# Substitutions in a minibinder against ribosomal protein uS9

The binder covers a surface of arginine-rich strands and neighboring helices on uS9, a small ribosomal subunit protein from Planctomycetota. Every structure and outcome here comes from prediction, not laboratory measurement.

Target sequence: MVAVKKDKINGDALGTGRRKSSIARVRVRAGSGKVTINRKPLEAYFVNDQDREAIVQTLESCSVREAVDVLVRVHGGGTTGQAGAVRMGLARALVSFNEEHFHTLRDGDFLTRDSRMKERKKPGLRGARRGVQFSKR

Starting binder, a 70-residue design with two helices: SELLRMLRREIHRLDMLAAGVSNEIEETVGRKKAGIDPAARARRLAPLYARMAELFDMADETDERLEAAQ

Modelled complex:
Amino acid sequence: MVAVKKDKINGDALGTGRRKSSIARVRVRAGSGKVTINRKPLEAYFVNDQDREAIVQTLESCSVREAVDVLVRVHGGGTTGQAGAVRMGLARALVSFNEEHFHTLRDGDFLTRDSRMKERKKPGLRGARRGVQFSKR
Amino acid sequence: SELLRMLRREIHRLDMLAAGVSNEIEETVGRKKAGIDPAARARRLAPLYARMAELFDMADETDERLEAAQ
């Protein structure tokens, strides 16, 4: 169900992301590669190359850079934190858009805590995941 | 500028609620527990997507109010 379909009510795949005090709402739909952040083009909003690349690389990792349009509203924190929040929200929305993206995004370190072998090898976790959120696989 | 602070606080509250729903969706999508069939998973996901869409719309509307107040 989720792997194939966008939200029937909205027509968009949705995702949220958080980094430090930044929170992003991300909408993804089929399109031509337009990325809009807070009503500005990506290049106008994130002028720092590193922040912009965090978002572009997420799209490129799923080979959808020119296949989807992305609309983002992001608040809080500084620009680097906001870029991280957007990256996370975009990754989540791309999974909602096509479940096949989950494996790619996890392996590409877009979900950072994707290290099931280190802290989770033991029977239980211990402080090692303080602050790390959401389930994964 | 009490209004601006109130609008920013409301956006934050709605964004936090949406983040919680997003986490539930991700858990539901990522679960492969034995016994969960596709139809049951779809029934659990439908209201979550609807709720997240509502929260996104409310937050976007509040964003519009914030921009208009500035």

Each variant is made from the running best and compared with it. Substitutions always refer to the binder.

## D60->E

Could you estimate whether D60->E strengthens, weakens or preserves binding?

Result: Weakens, by this estimate. On helix 2, D60 forms salt bridges with target R25 and R27. Glutamate keeps only R27, suggesting that the shorter acid fits better between them.

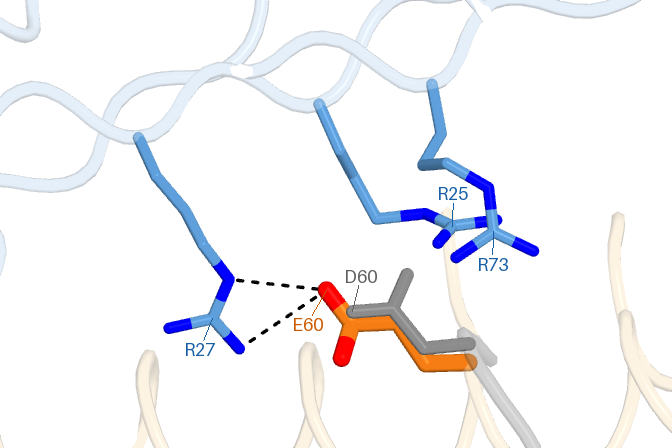
D60->E beside target R25, R27 and R73, with the old side chain gray, the new one orange and target residues blue. Throughout, dashed lines are the polar contacts of just the one model drawn; a bond that most other predictions lack is treated as absent in the text.

## F56->D

Does F56->D damage the interface?

Result: Yes, predicted binding suffers greatly. F56, on helix 2, lies against target L14, G15, T16, R25 and R27. Aspartate instead pairs with target R18 and R25 in a different pose, so its charge may draw the binder out of position.

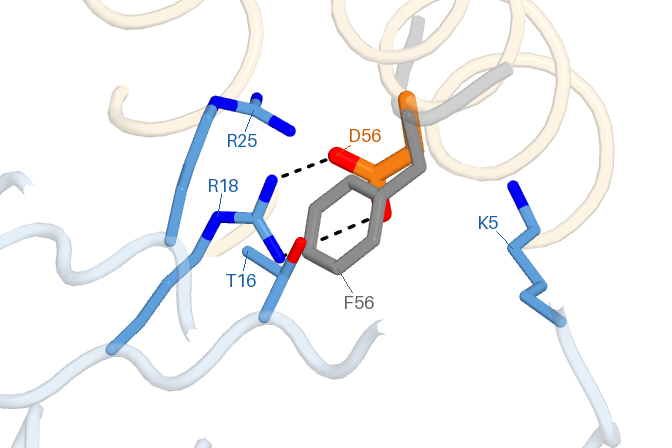
F56->D near target T16, R18 and R25, with the old binder laid onto the new pose.

## L45->Y + A59->Y

With L45->Y + A59->Y, is binding tightened or loosened?

Result: Greatly loosened, as modelled. On helix 2, Y45 gains a hydrogen bond to target S96, while Y59 rests on target R25 as alanine did. The binder shifts, separating its D15 from target R25 and its M16 from target R18. Either ring could be responsible.

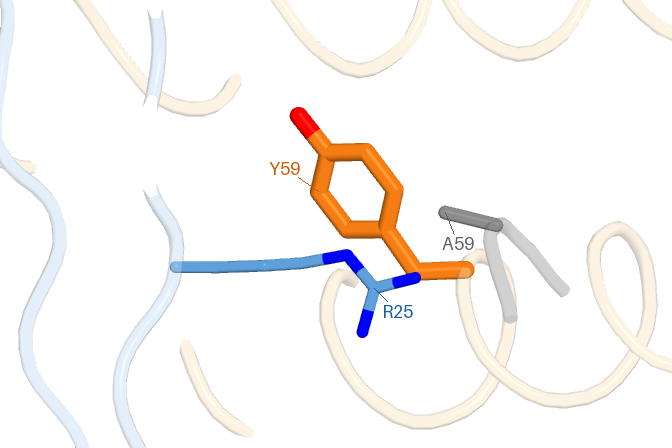
A59->Y beside target R25.

## L45->F + F56->L + D57->E + E67->K

Would L45->F + F56->L + D57->E + E67->K hurt how the binder sticks?

Result: Yes, it's predicted to hurt badly. The pose shifts, L56 covers less of the strands, and E57 meets target I9 instead of pairing with R27. K67 puts positive charge near target R39, formerly a salt-bridge partner, making repulsion one plausible cause. F45 finds no lasting contact.

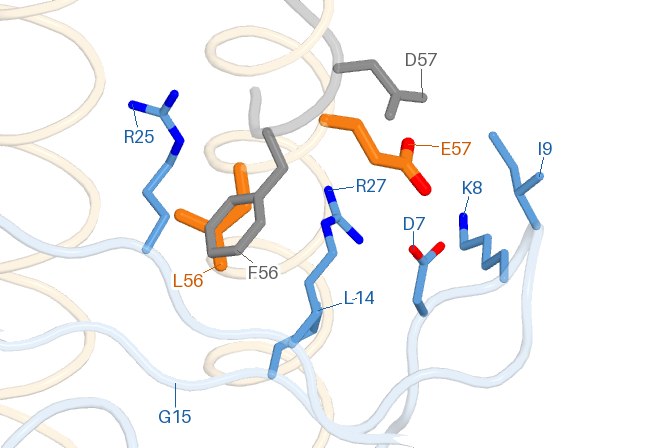
F56->L + D57->E near target I9, L14, R25 and R27.

## E26->L

Is E26->L expected to strengthen, weaken or preserve binding?

Result: Strengthens, by this estimate, and it enters the running best. This helix 1 position exchanges a salt bridge with target R92 for packing against target F102 and L111, while binder S22 hydrogen-bonds to R92. Covering the hydrophobic patch probably outweighs the lost charge pair.

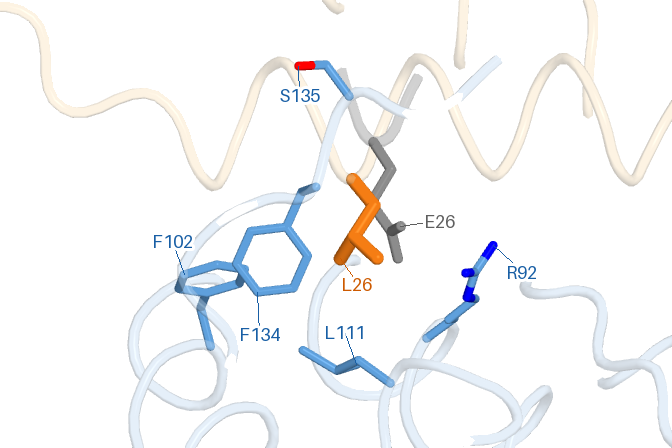
E26->L near target R92, F102 and L111.

## D15->R + D60->H

Can you tell whether D15->R + D60->H damages the interface?

Result: Yes, predicted binding suffers severely, and the binder cannot be placed reliably. Both aspartates, one from each helix, had paired with target R25. Removing them while adding positive charge plausibly spoils the electrostatic match.

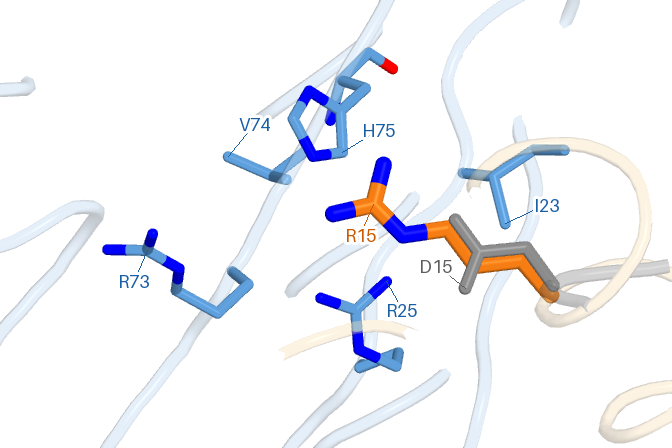
D15->R near target I23, R25 and H75, with the variant laid onto the earlier design's pose.

## I11->W + G30->Y + D60->W + E67->D

Does I11->W + G30->Y + D60->W + E67->D tighten or loosen binding?

Result: Loosens it sharply, in the prediction. On helix 1, W11 adds packing on target I23, R25 and H75, and Y30 on target F102 and R106. However, W60 gives up the salt bridges to target R25 and R27, and D67 keeps target R73 but loses R39. The added bulk apparently cannot compensate.

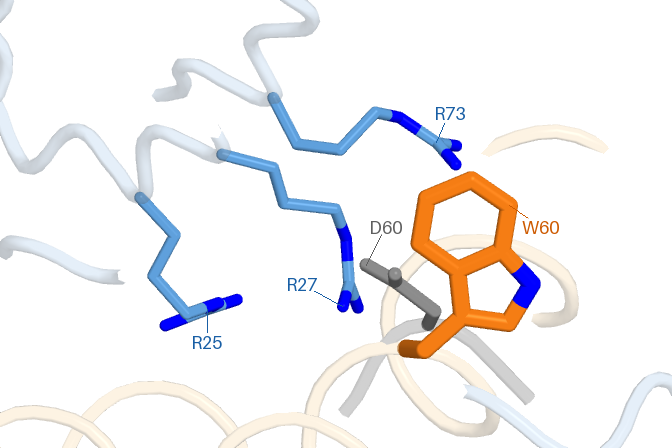
D60->W beside target R25, R27 and R73.

## A18->S + A19->Y

Would A18->S + A19->Y hurt binding?

Result: No, it should help, by prediction, and both join the running best. These helix 1 alanines only grazed target T16. Now S18 hydrogen-bonds to it and Y19 lies along target T16, G17 and R18. Both seem to fill underused space, though their contributions cannot be separated.

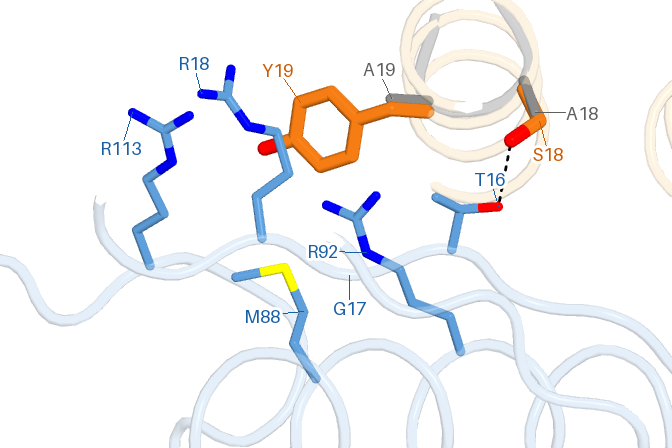
A18->S + A19->Y beside target T16, G17 and R18.

## K32->S + A53->I

What is your estimate for K32->S + A53->I: stronger, weaker or preserved binding?

Result: Preserved, by this estimate, so neither is kept. Position 32 makes no lasting contact either way. I53, on helix 2, adds packing against target I9 and L14 without evident benefit.

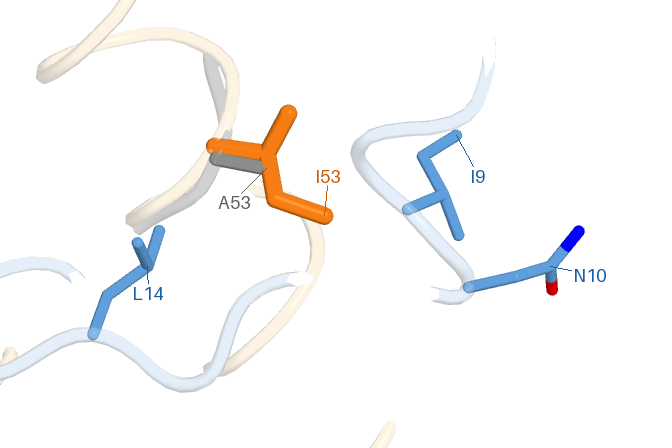
A53->I near target I9, N10 and L14.

## A39->F + M52->A + A53->R + A59->Y

Is the interface damaged by A39->F + M52->A + A53->R + A59->Y?

Result: Yes, predicted binding suffers greatly. A52 loses most of methionine's contact with target L14 and G15, while F39 and R53 offer little. Y59 extends from target R25 to R73 and H75, but the pose shifts and binder S18 loses target T16. Both Y59 variants shift, hinting at crowding, though neither isolates it.

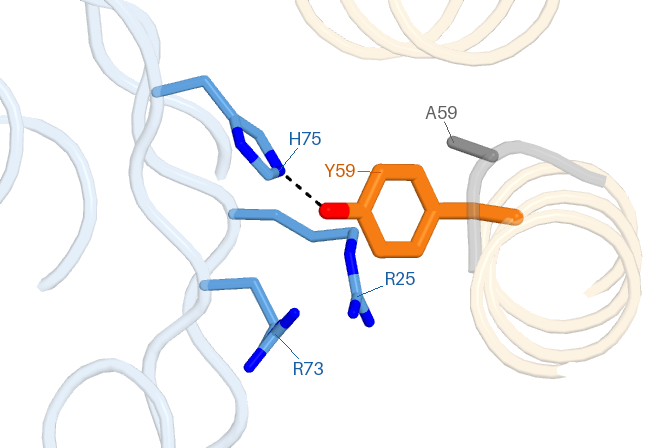
A59->Y beside target R25, R73 and H75.

## Y19->H + R44->D + F56->N + E67->I

With Y19->H + R44->D + F56->N + E67->I, is binding tighter or looser?

Result: Neither, as modelled, and the running best stands. H19 covers the same target stretch as tyrosine, and position 44 stays out of contact. N56 retains only target L14, and I67 drops the salt bridges to target R39 and R73. The contacts do not explain this tolerance, but neither F56 nor E67 seems indispensable.

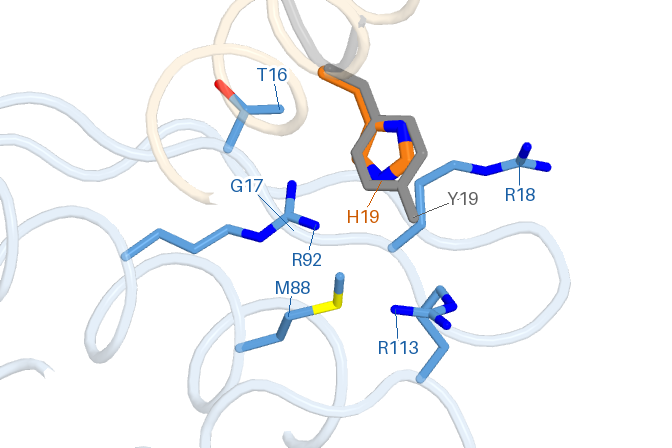
Y19->H beside target T16, G17 and R18.

## G30->I + D63->Y

Would G30->I + D63->Y hurt the binder's hold?

Result: Yes, it's predicted to hurt. I30 gains packing on target F102. On helix 2, Y63 still touches target R73 but forfeits aspartate's salt bridges to R25 and R73 and its hydrogen bond to H75. Binder V29 also leaves target V95 and E99, so either substitution may contribute.

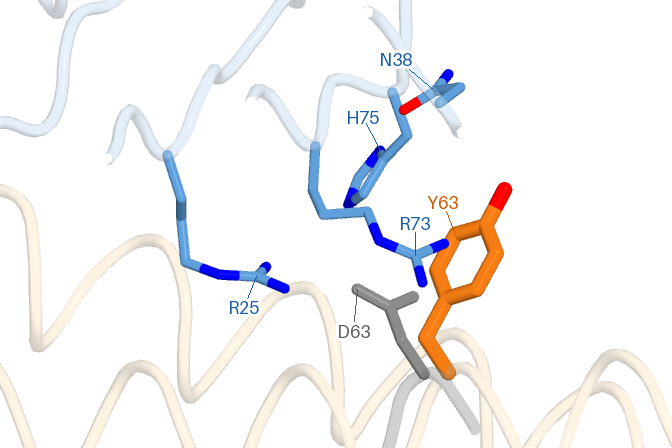
D63->Y near target R25, R73 and H75.

## Y19->R + L26->F + Y49->F + F56->Y

Could you estimate whether Y19->R + L26->F + Y49->F + F56->Y strengthens, weakens or preserves binding?

Result: Weakens it greatly, by this estimate. The binder moves: R19 leaves target T16 through R18, and F26 leaves target F102 and L111. F49 goes from target S96 to R18 and I23, and Y56 settles near target I23 and H75. Losing both helix 1 footholds may explain the decline.

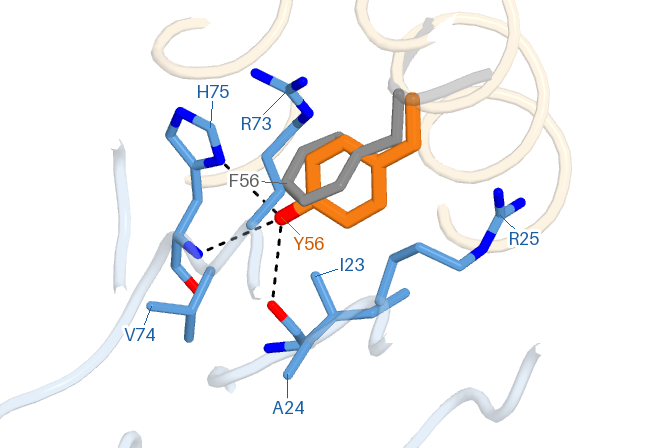
F56->Y near target I23, R25 and H75, with the old binder laid onto the new pose.

## D15->S + Y49->F + F56->Y + D57->A

Does D15->S + Y49->F + F56->Y + D57->A damage the interface?

Result: No, predicted binding holds, without displacing the running best. S15 replaces a salt bridge to target R25 with a hydrogen bond. Y56 adds hydrogen bonds to target T16 and the backbone of G15 and V26, perhaps offsetting reduced contact of F49 with target S96 and A57 with target R27. The tolerance of F49 and Y56 here points to positions 19 and 26 in the previous variant.

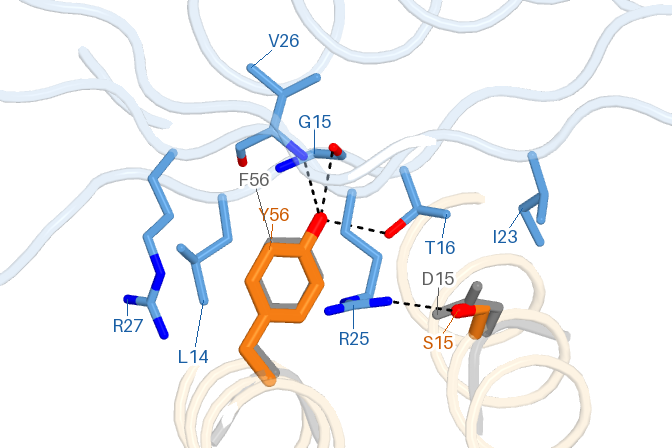
D15->S + F56->Y near target G15, T16, R25 and V26.

## Y49->R

With Y49->R, is binding tightened or loosened?

Result: Neither, by prediction, so it is not kept. On helix 2, arginine maintains packing on target S96, adding a hydrogen bond to it and a salt bridge to target E99. The cost of shedding water may cancel these gains.

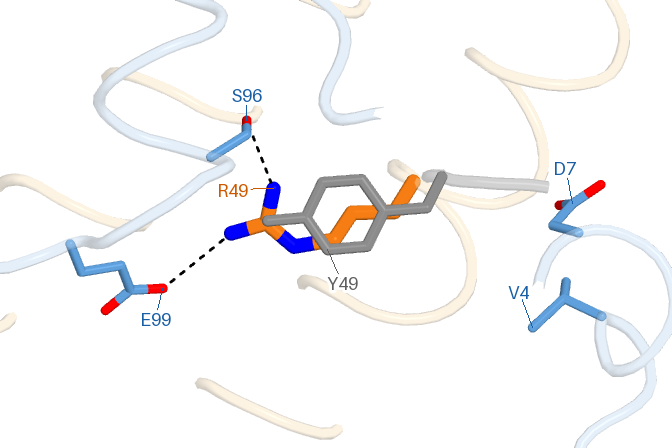
Y49->R beside target S96 and E99.

## D15->S + R41->E + Y49->L + D57->N

Would D15->S + R41->E + Y49->L + D57->N hurt binding?

Result: No, it's predicted to help, and all four enter the running best. S15 and N57 hydrogen-bond to target R25 and R27, respectively, in place of salt bridges. L49 only brushes target S96. E41 abandons target E99, which binder K32 takes up, while binder K33 packs on target F102 and binder H12 hydrogen-bonds to target H75. The gain may come from helix 1 settling better, but no single substitution can be credited.

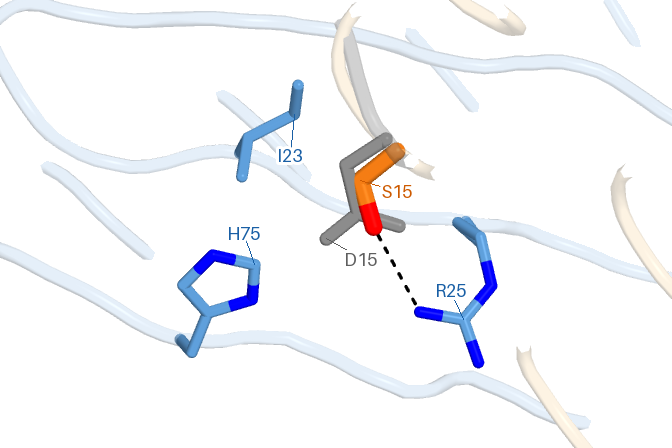
D15->S beside target I23, R25 and H75.

## K33->F + F56->Y + E64->N + E67->T

Is K33->F + F56->Y + E64->N + E67->T expected to strengthen, weaken or preserve binding?

Result: Weakens it greatly, by this estimate. F33 still packs on target F102 and H103 but loses lysine's salt bridge to E100. T67 loses the salt bridge to target R39. Y56 hydrogen-bonds to the target strands and N64 to R39, yet the pose shifts, parting binder S22 from target T16 and binder L26 from target L111. Since Y56 and an uncharged residue at 67 were tolerated before, F33 is a suspect, though unproven.

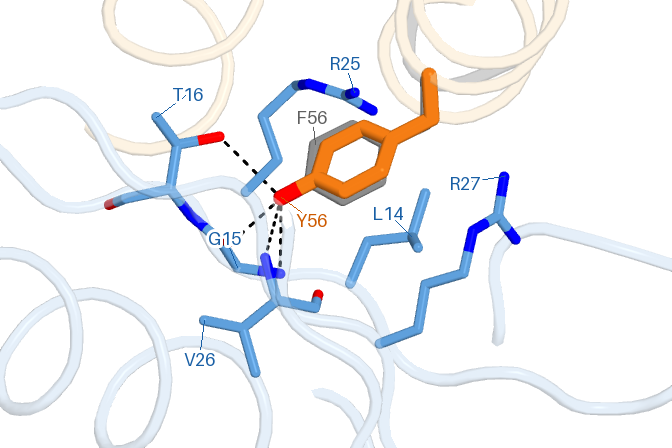
F56->Y near target G15, T16, R25 and V26.

## What this target wants from a binder

The best design overall carries D15->S + A18->S + A19->Y + E26->L + R41->E + Y49->L + D57->N. It has a confidently modelled interface and is predicted to bind far better than the start.

Final sequence: SELLRMLRREIHRLSMLSYGVSNEILETVGRKKAGIDPAAEARRLAPLLARMAELFNMADETDERLEAAQ

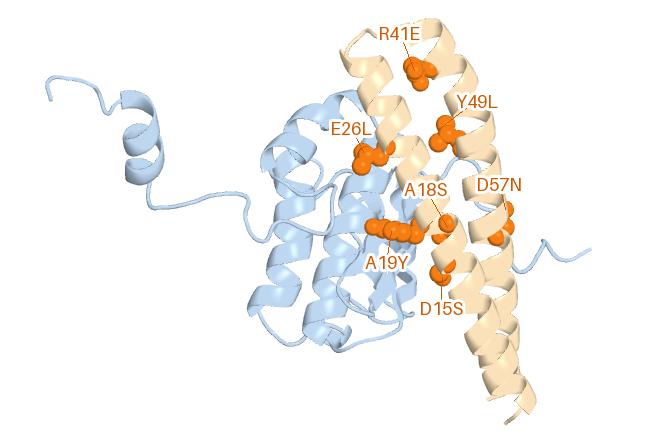
The final complex, with the target pale blue, the binder pale orange and side chains differing from the start as orange spheres.

On helix 1, the predictions favor leucine at 26 against target F102 and L111, small hydrogen-bonding residues at 18 and 22 beside target T16, and a ring at 19 along target T16 through R18. Lysines at 32 and 33 complement target E99 and E100.

On helix 2, they favor aspartates at 60 and 63 facing target R25, R27 and R73, with M52 and F56 covering target L14, although 56 can accept some neutral alternatives. Neutral polar residues suffice at 15 and 57, and 49 is permissive.

The predictions argue against lengthening D60, putting aspartate at 56 or replacing L26 with glutamate. Less certainly, since these come only in combinations, they disfavor positive charge facing the target's arginines and bulky rings at 59, 60 or 63.